Antibody Fv designs against a YlxR family protein

A helical lysine is the landmark of this site on the YlxR family protein from Candidatus Binatus sp., with every heavy-chain CDR loop of the starting antibody Fv converging on it.

Target sequence: MRRARRSRKNPRRPPPPKMREKNSIHRPQRTCVGCRAQDAKAAMIRIAVVNGHVEVDFEARRKGRGGYLHPTLECVERFVVSKVKEFKALRRKIERPERDRIAAAMKLRLDRNLKVE

Starting Fv: VH: QVQLVESGGGVVRPGRSLRLSCAASGFVFFLYPMNWVRQAPGKGLEWVAYIDHFGIEIYYRDSVKGRFTISRDDSKNTLYLQMNSLRTEDTAVYYCARLASDLDRGGELLRYLDVWGLGTTVTVSS VL: DIVMTQSPLSLSVTPGEPASISCRSSQSLLHSKGNNFLDWYLQKPGHSPQLLIYLASNRFSGVPDRFSGSGSGTEYTLKISRVEAEDVGVYYCMQSFQNRLTFGQGTKLEIK

The two are predicted to dock like this:
Amino acid sequence: MRRARRSRKNPRRPPPPKMREKNSIHRPQRTCVGCRAQDAKAAMIRIAVVNGHVEVDFEARRKGRGGYLHPTLECVERFVVSKVKEFKALRRKIERPERDRIAAAMKLRLDRNLKVE
Amino acid sequence: QVQLVESGGGVVRPGRSLRLSCAASGFVFFLYPMNWVRQAPGKGLEWVAYIDHFGIEIYYRDSVKGRFTISRDDSKNTLYLQMNSLRTEDTAVYYCARLASDLDRGGELLRYLDVWGLGTTVTVSS
Amino acid sequence: DIVMTQSPLSLSVTPGEPASISCRSSQSLLHSKGNNFLDWYLQKPGHSPQLLIYLASNRFSGVPDRFSGSGSGTEYTLKISRVEAEDVGVYYCMQSFQNRLTFGQGTKLEIK
Repeated sequence: MRRARRSRKNPRRPPPPKMREKNSIHRPQRTCVGCRAQDAKAAMIRIAVVNGHVEVDFEARRKGRGGYLHPTLECVERFVVSKVKEFKALRRKIERPERDRIAAAMKLRLDRNLKVE
Repeated sequence: QVQLVESGGGVVRPGRSLRLSCAASGFVFFLYPMNWVRQAPGKGLEWVAYIDHFGIEIYYRDSVKGRFTISRDDSKNTLYLQMNSLRTEDTAVYYCARLASDLDRGGELLRYLDVWGLGTTVTVSS
Repeated sequence: DIVMTQSPLSLSVTPGEPASISCRSSQSLLHSKGNNFLDWYLQKPGHSPQLLIYLASNRFSGVPDRFSGSGSGTEYTLKISRVEAEDVGVYYCMQSFQNRLTFGQGTKLEIK
């Protein structure tokens, strides 16, 4: 049984053809404002500052600074009760009534998409 | 501490009314659809009414429709059941129950009653 | 309304032995996205109901792994691999396929 020589450090690096053909693709990471874990932007819904207040940006088309939130009950609820004074991605405070409005918009959209048959 | 506490039960004669309350604490109440479920003495669980998180979609079991009204006041974190024209067959312990209705991170639809109160007893007898 | 029918309605089981409870629905609970909207609840004597299994086969948080659920469409089963004294109570299946929820009649589990 031969062992591929660790050229130097890690001989078990991913198989070149299967893994490498997609290695140039970046997967932008952002921190969820609810659970504070990092995840791909594609797994989350953007929130953005629009005319001085924060709105849900479902299509990710709004200009300006954006935060990200997992579209799950757990993360939405953690966002509402968050004690964070300033969200770094948005460079501003989000007051409790504004968090409630964001959460309600997220939940309403998710309920429409779930469509209980 | 996630909690639901029912109140407003009692003993009444047929044809009278009662209003049940369910006080919610420890979670963000306006995110959750809510239900009333009842259990007659020695019998099984019976769903009574549903209200969505905005108070717009409302459903009742047929035997209470037109007599019972479910409502919610999100500013008070409270669910209500107004019970009019009570009948002996409405005698039961009434539970309030929280519906977790969500899409998990794997894209699966979730719907289950994850938090229940201790119940309040309604007795309708002549 | 969707009718939920449980079988048996009563079980008497020796500690350490398995138990099995069936639930049948009058229509399919299989959603177009592949979920089966069938839950199992336990009501222990003197207590409120508690969730055991959701989406036919997923154990809720804190539920011992001796509980398992299976089935799809109109036929579902709850199994307890080794019944313990604390498992006594009444087991209910429930459909959440509609917002008009419905329960089975309940299955009372007792220890011999």

All structures and binding outcomes here are computed, and none has been tested by experiment. Numbering runs sequentially along each chain. Antibody residues are marked heavy or light, and all others belong to the target.

The lysine is Lys107, on a helical stretch that also presents Ala103, Ala104, Leu108 and Asp111. Another helical stretch supplies Leu73, Val76, Glu77 and Val80, and CDR-H1 bridges the two. CDR-H3 reaches from His70 to the C-terminal tail, Leu114 to Glu117, where the light chain joins in. Each design is compared with the parent sequence, meaning the best so far, which is initially the starting Fv.

1. With tyrosine in place of heavy His53, the binder is predicted to be looser than the parent sequence. The CDR-H2 histidine lies against Lys107 and Asp111 and hydrogen bonds to the aspartate. Tyrosine keeps these contacts, so they do not explain the loss. The binding pose moves, however, which suggests that the longer side chain is accommodated at some cost.

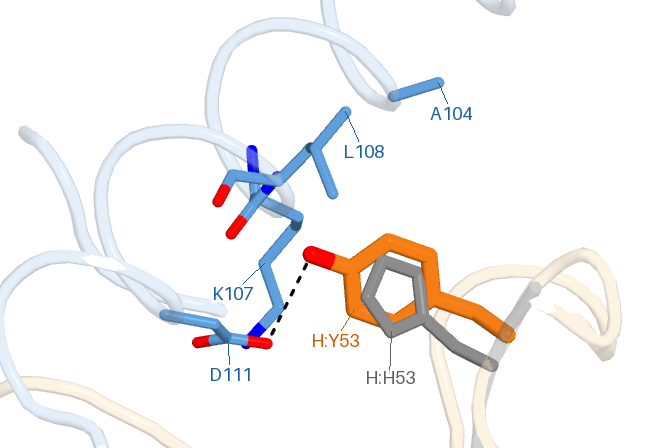
Tyrosine (orange) in place of heavy His53 (gray), with target Ala104, Lys107, Leu108 and Asp111 in blue. Only one of the repeated predictions is pictured each time, with dashes for its possible hydrogen bonds; the text follows the consensus of the predictions, so the two can differ.

2. Introduce isoleucine in place of heavy Asp102 and the result is a steep decline in predicted binding. This CDR-H3 aspartate rests on Thr72 and Leu73 and hydrogen bonds to the Leu73 backbone. The variant cannot be placed reliably on the target. A plausible cause is that a hydrocarbon side chain offers that backbone no polar partner.

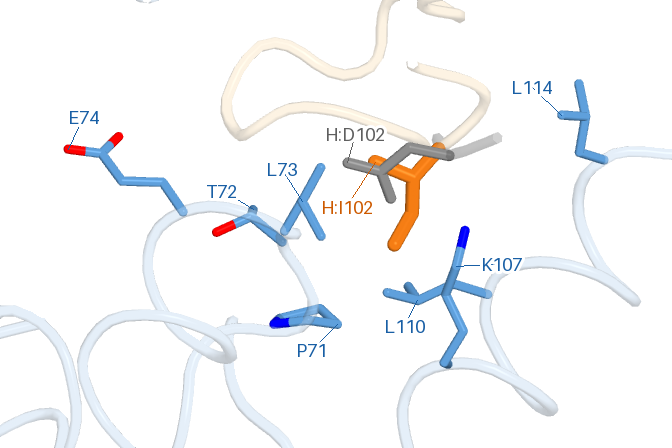
Isoleucine in place of heavy Asp102, near target Pro71, Thr72, Leu73 and Glu74.

3. For tyrosine in place of heavy Arg111, the computed verdict is strongly unfavorable. The arginine, late in CDR-H3, leans on Val116 in the target's tail. No trustworthy complex emerges with tyrosine, so it remains unclear whether the arginine's reach, flexibility or charge is what matters.

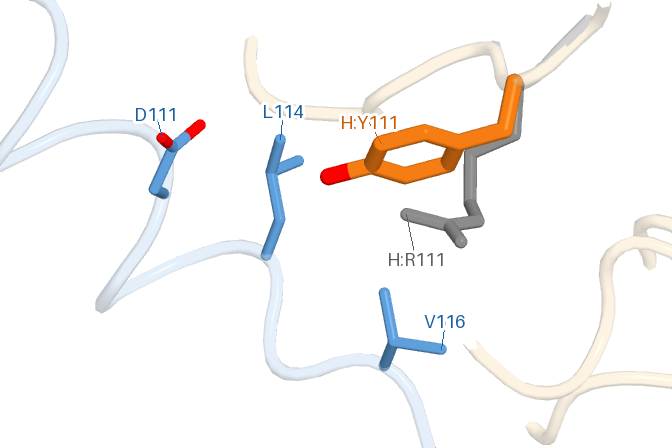
Tyrosine in place of heavy Arg111, overlaid on the parent pose with target Asp111, Leu114 and Val116.

4. Histidine in place of heavy Leu109 is expected to lower affinity sharply. The CDR-H3 leucine makes a nonpolar contact with Leu114, whereas the variant's position on the target is uncertain. A flat, polar imidazole is probably a poor substitute where one leucine fits against another.

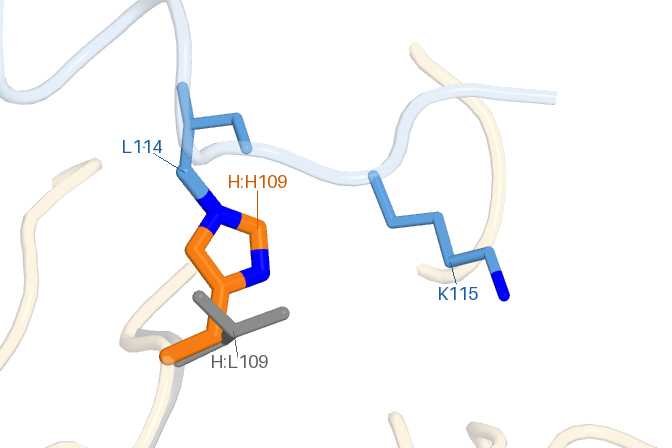
Histidine in place of heavy Leu109, beside target Leu114 and Lys115.

5. With histidine in place of heavy Leu31, the binder is modelled as far looser than the parent sequence. This CDR-H1 leucine spans both helical stretches, touching Leu73, Val76 and Glu77 on one side and Ala103 and Lys107 on the other. Histidine yields no dependable binding mode, perhaps because its ring nitrogens would lack partners in this largely nonpolar space.

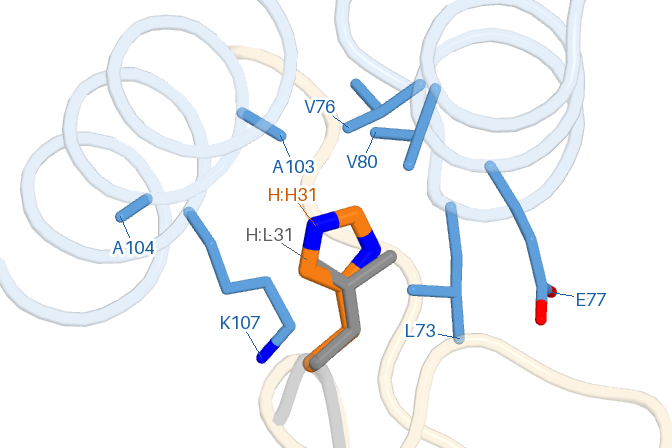
Histidine in place of heavy Leu31, overlaid on the parent pose among target Leu73, Val76, Glu77, Ala103 and Lys107.

6. Put tyrosine in place of heavy Arg105 and predicted binding falls steeply. The arginine extends from CDR-H3 to His70 at the edge of the site. Although an aromatic ring could in principle stack on a histidine, the variant has no well-defined placement. The His70 contact alone hardly explains so large an effect.

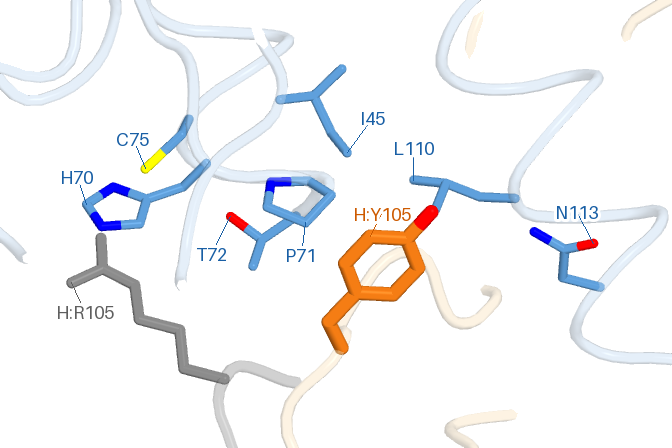
Tyrosine in place of heavy Arg105, overlaid on the parent pose near target His70, Pro71, Thr72 and Cys75.

7. For valine in place of heavy Ala100, the computed verdict is favorable. The CDR-H3 alanine has no consistent contact with the target, and valine only grazes Leu73. That is little new surface, so the branched side chain may also help by steadying the loop. The edit is carried into the parent sequence.

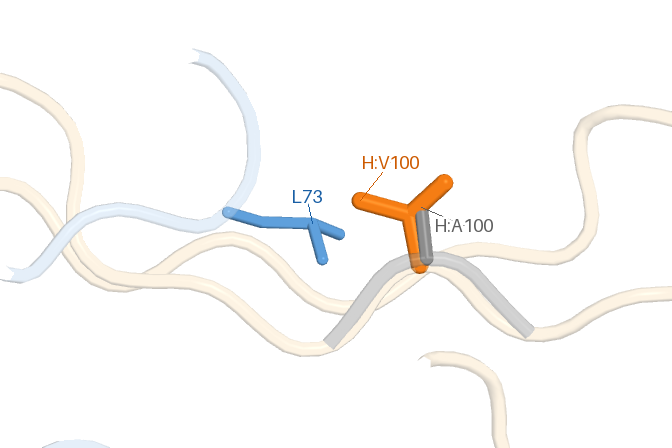
Valine in place of heavy Ala100 beside target Leu73, with the earlier binder overlaid on the new pose.

8. Glutamate in place of heavy His53, together with threonine in place of heavy Leu103, is expected to raise affinity. Heavy Glu53 gives up the histidine's contacts with Asp111, stays against Lys107 and gains a backbone hydrogen bond with it. In CDR-H3, where leucine rests on Leu114, threonine just brushes that residue and Thr72. The pose adjusts: heavy Phe30 gains packing and a backbone hydrogen bond with Lys107, heavy Ser101 loses its own bond there, and heavy Arg105 reaches Cys75. An acid near the lysine is chemically reasonable, but neither edit can be credited alone. Both are carried forward.

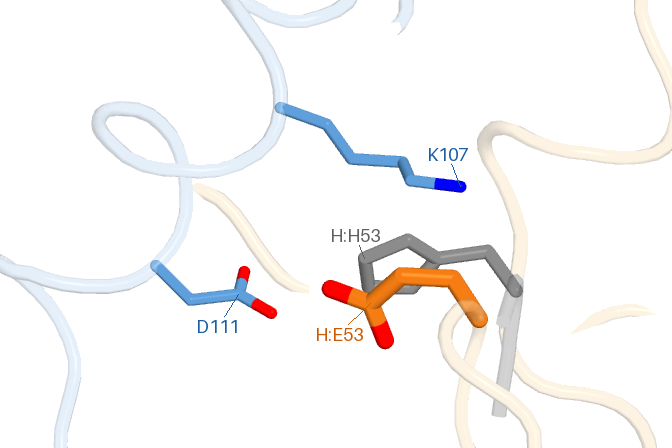
Glutamate in place of heavy His53, with target Lys107 and Asp111.

9. With alanine in place of heavy Val100 and tyrosine in place of heavy Arg105, the binder is predicted to be much looser than the parent sequence. The valine skims Leu73, and the arginine by now lies against Cys35, His70 and Cys75. The variant's contacts cannot be assigned with confidence. It undoes design 7 and repeats the edit of design 6, so both changes may contribute.

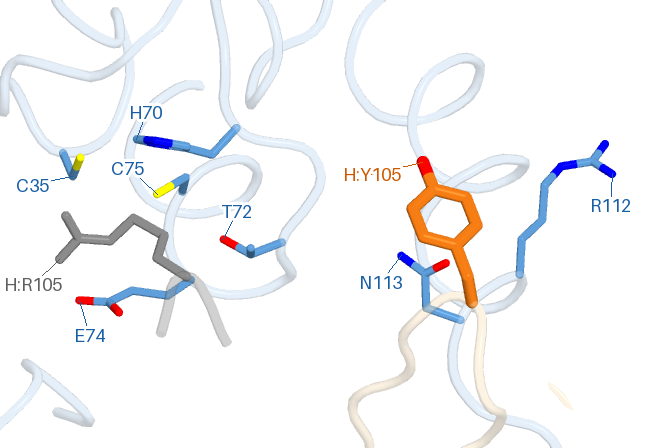
Tyrosine in place of heavy Arg105, overlaid on the parent pose near target Cys35, His70 and Cys75.

10. Introduce isoleucine in place of heavy Leu31 and valine in place of heavy Ser101, and a large decline in modelled binding follows. Isoleucine keeps Leu73 and Glu77 but loses Val76 and Lys107. Valine settles on Leu114, where serine only brushes Asp111 and Leu114, and heavy Arg105 comes away from Cys35 and Cys75. Both new side chains branch close to the backbone, which may spoil the bridge between the helices or reshape CDR-H3. Their effects are not separated.

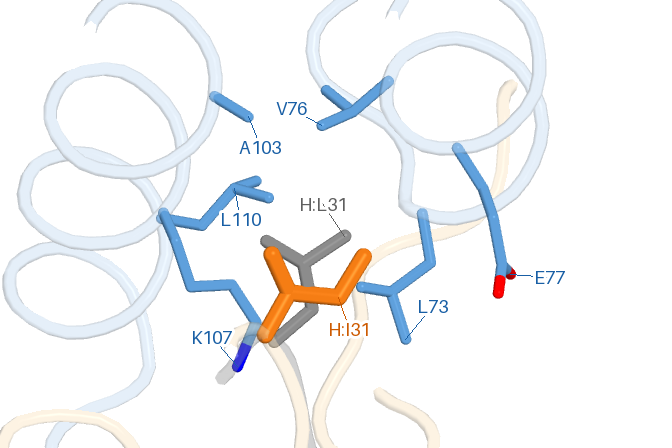
Isoleucine in place of heavy Leu31, among target Leu73, Val76, Glu77 and Lys107.

11. For glutamate in place of heavy Phe54 with asparagine in place of light His31, the predicted verdict is strongly unfavorable. The CDR-H2 phenylalanine covers Lys107 and Leu108, while the CDR-L1 histidine hydrogen bonds to the Lys115 backbone. The edited Fv finds no convincing position. Glutamate may suit the leucine surface poorly, and asparagine may fall short of the tail, but either edit could dominate.

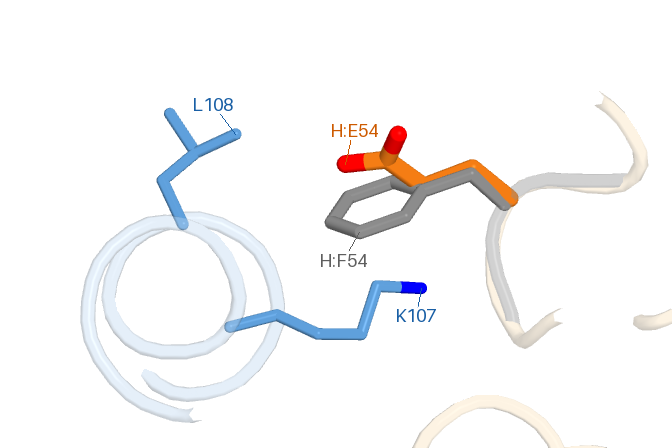
Glutamate in place of heavy Phe54, overlaid on the parent pose with target Lys107 and Leu108.

12. Alanine in place of heavy Glu53 is expected to leave affinity about the same. Alanine still touches Lys107, though without the backbone hydrogen bond. Heavy Phe30 also lets go of the lysine, while heavy Leu31 and heavy Ser101 gain backbone bonds to it. Heavy Leu31 picks up Ala103, and heavy Arg105 loses Cys35. These exchanges appear to balance, suggesting that the negative charge is dispensable. The parent sequence keeps glutamate.

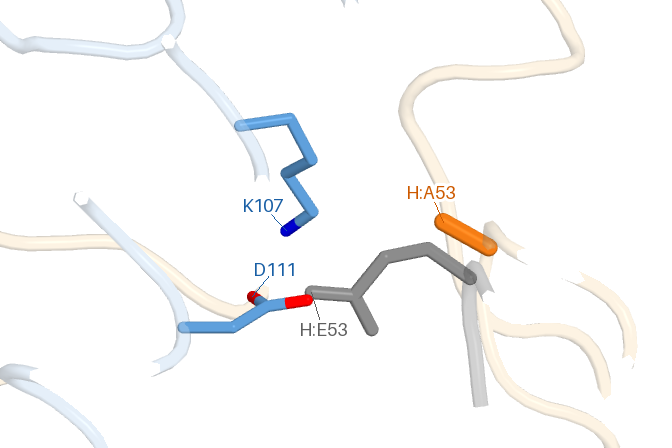
Alanine in place of heavy Glu53, with target Lys107 and Asp111.

13. With glutamate in place of heavy Tyr32, the binder is computed to be far looser than the parent sequence. The CDR-H1 tyrosine lies over Leu73 and Glu77 and hydrogen bonds to the latter. The variant gives no reliable structure of the complex. It probably suffers both from losing the ring and its hydroxyl and from setting one acid against another.

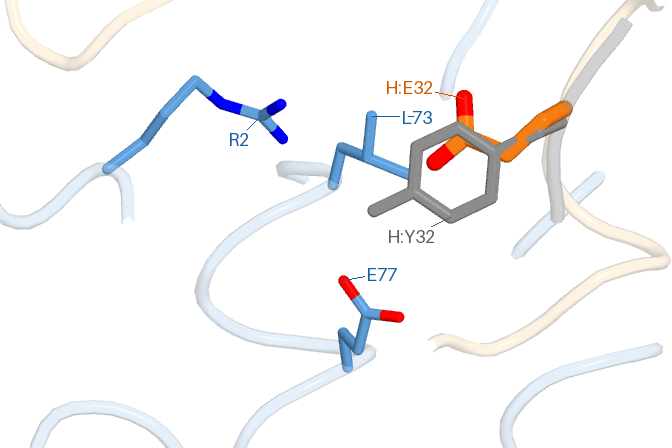
Glutamate in place of heavy Tyr32, overlaid on the parent pose with target Arg2, Leu73 and Glu77.

14. Put proline in place of heavy Val100 and predicted binding drops sharply. Valine makes only glancing contact with Leu73, yet proline leaves the binding mode unresolved. Since alanine also supports a complex here, the likelier problem is the backbone: proline restricts its angles and removes an amide hydrogen, which could distort CDR-H3.

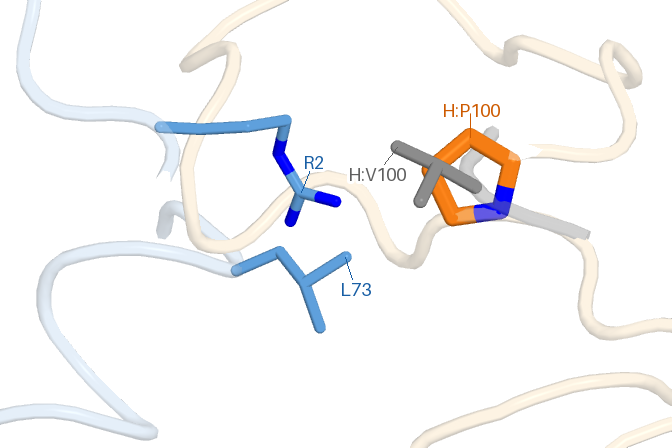
Proline in place of heavy Val100, overlaid on the parent pose with target Arg2 and Leu73.

15. For valine in place of light Leu30, the modelled verdict is favorable. Neither side chain at this CDR-L1 position makes lasting contact with the target. Gains appear elsewhere, as heavy Phe54 meets Asp111, heavy Asp102 hydrogen bonds to Asn113, and heavy Thr103 bonds to the Asn113 backbone. The effect seems indirect, possibly through the way CDR-L1 supports neighboring loops. The edit joins the parent sequence.

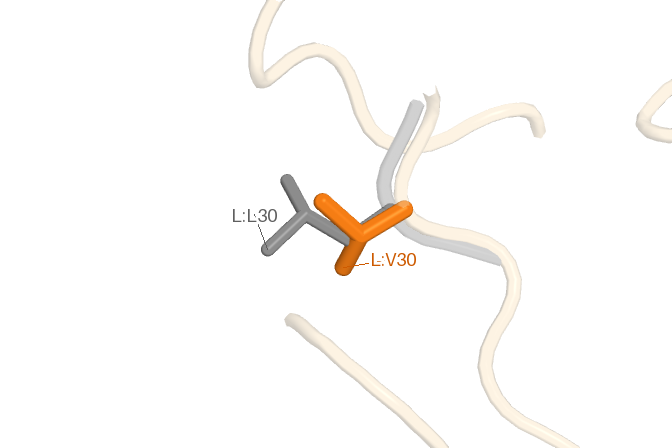
Valine in place of light Leu30, with no target residue near enough to be drawn.

16. Phenylalanine in place of heavy Asp102 is expected to lower affinity. The ring spreads across Pro71, Thr72, Leu73, Lys107 and Leu110, but the hydrogen bonds to the Leu73 backbone and Asn113 disappear. As the pose changes, Lys107 gains a salt bridge with heavy Glu53 and a backbone bond with heavy Ser101. It also parts from heavy Leu31 and from heavy Phe30, which now touches Val80. Read alongside design 2, this suggests that nonpolar bulk does not repay the loss of the aspartate's polar contacts.

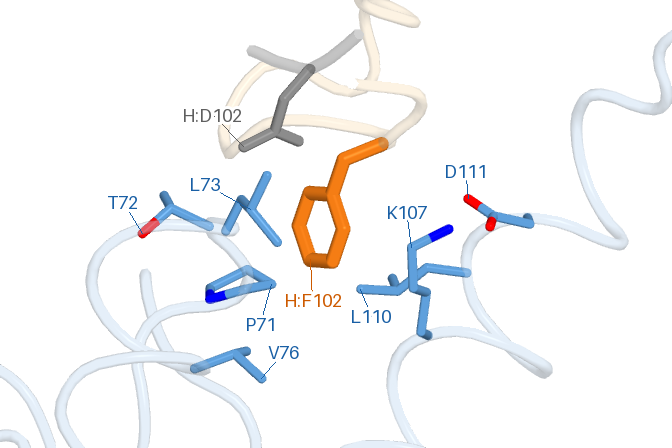
Phenylalanine in place of heavy Asp102, among target Pro71, Thr72, Leu73, Lys107 and Leu110.

Design 15 is the best overall, with a confidently modelled interface and predicted binding far better than that of the starting Fv. It carries glutamate in place of heavy His53, valine in place of heavy Ala100, threonine in place of heavy Leu103 and valine in place of light Leu30.

Final Fv: VH: QVQLVESGGGVVRPGRSLRLSCAASGFVFFLYPMNWVRQAPGKGLEWVAYIDEFGIEIYYRDSVKGRFTISRDDSKNTLYLQMNSLRTEDTAVYYCARLVSDTDRGGELLRYLDVWGLGTTVTVSS VL: DIVMTQSPLSLSVTPGEPASISCRSSQSLVHSKGNNFLDWYLQKPGHSPQLLIYLASNRFSGVPDRFSGSGSGTEYTLKISRVEAEDVGVYYCMQSFQNRLTFGQGTKLEIK

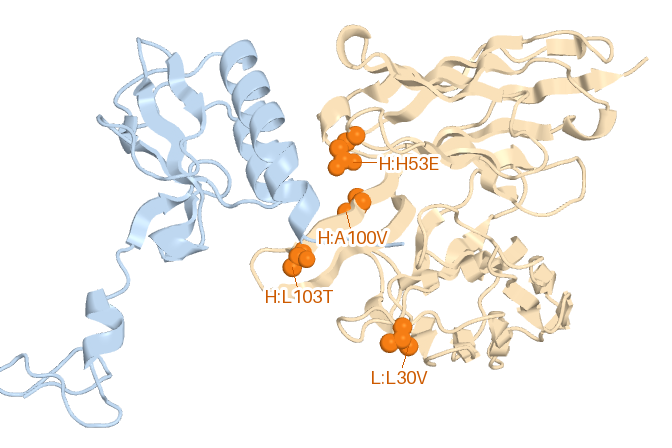
The whole final complex, with the target pale blue, the binder pale orange and side chains that differ from the start as orange spheres.

On the helical surface, the predictions favor leucine at heavy 31 to span from Leu73 and Val76 to Lys107, and tyrosine at heavy 32 to cover Leu73 and hydrogen bond to Glu77. Heavy Phe30 and heavy Phe54 add aromatic packing around Lys107, though neither is tested alone. Heavy 53 accepts glutamate or alanine about equally.

In CDR-H3, they favor valine at heavy 100, aspartate at heavy 102 for the Leu73 backbone and Asn113, and arginine at heavy 105 against Cys35, His70 and Cys75. Threonine at heavy 103 is supported only as part of a paired edit. Heavy Leu109 and heavy Arg111 hold the tail at Leu114 and Val116, joined by light His31 at the Lys115 backbone, while valine is preferred at light 30 despite lying outside the contact surface.

The predictions argue against histidine at heavy 31 or 109, an acid facing Glu77, proline at heavy 100, hydrophobic side chains at heavy 102, and tyrosine at heavy 53, 105 or 111. They favor preserving the central contacts and making modest changes beside and behind them.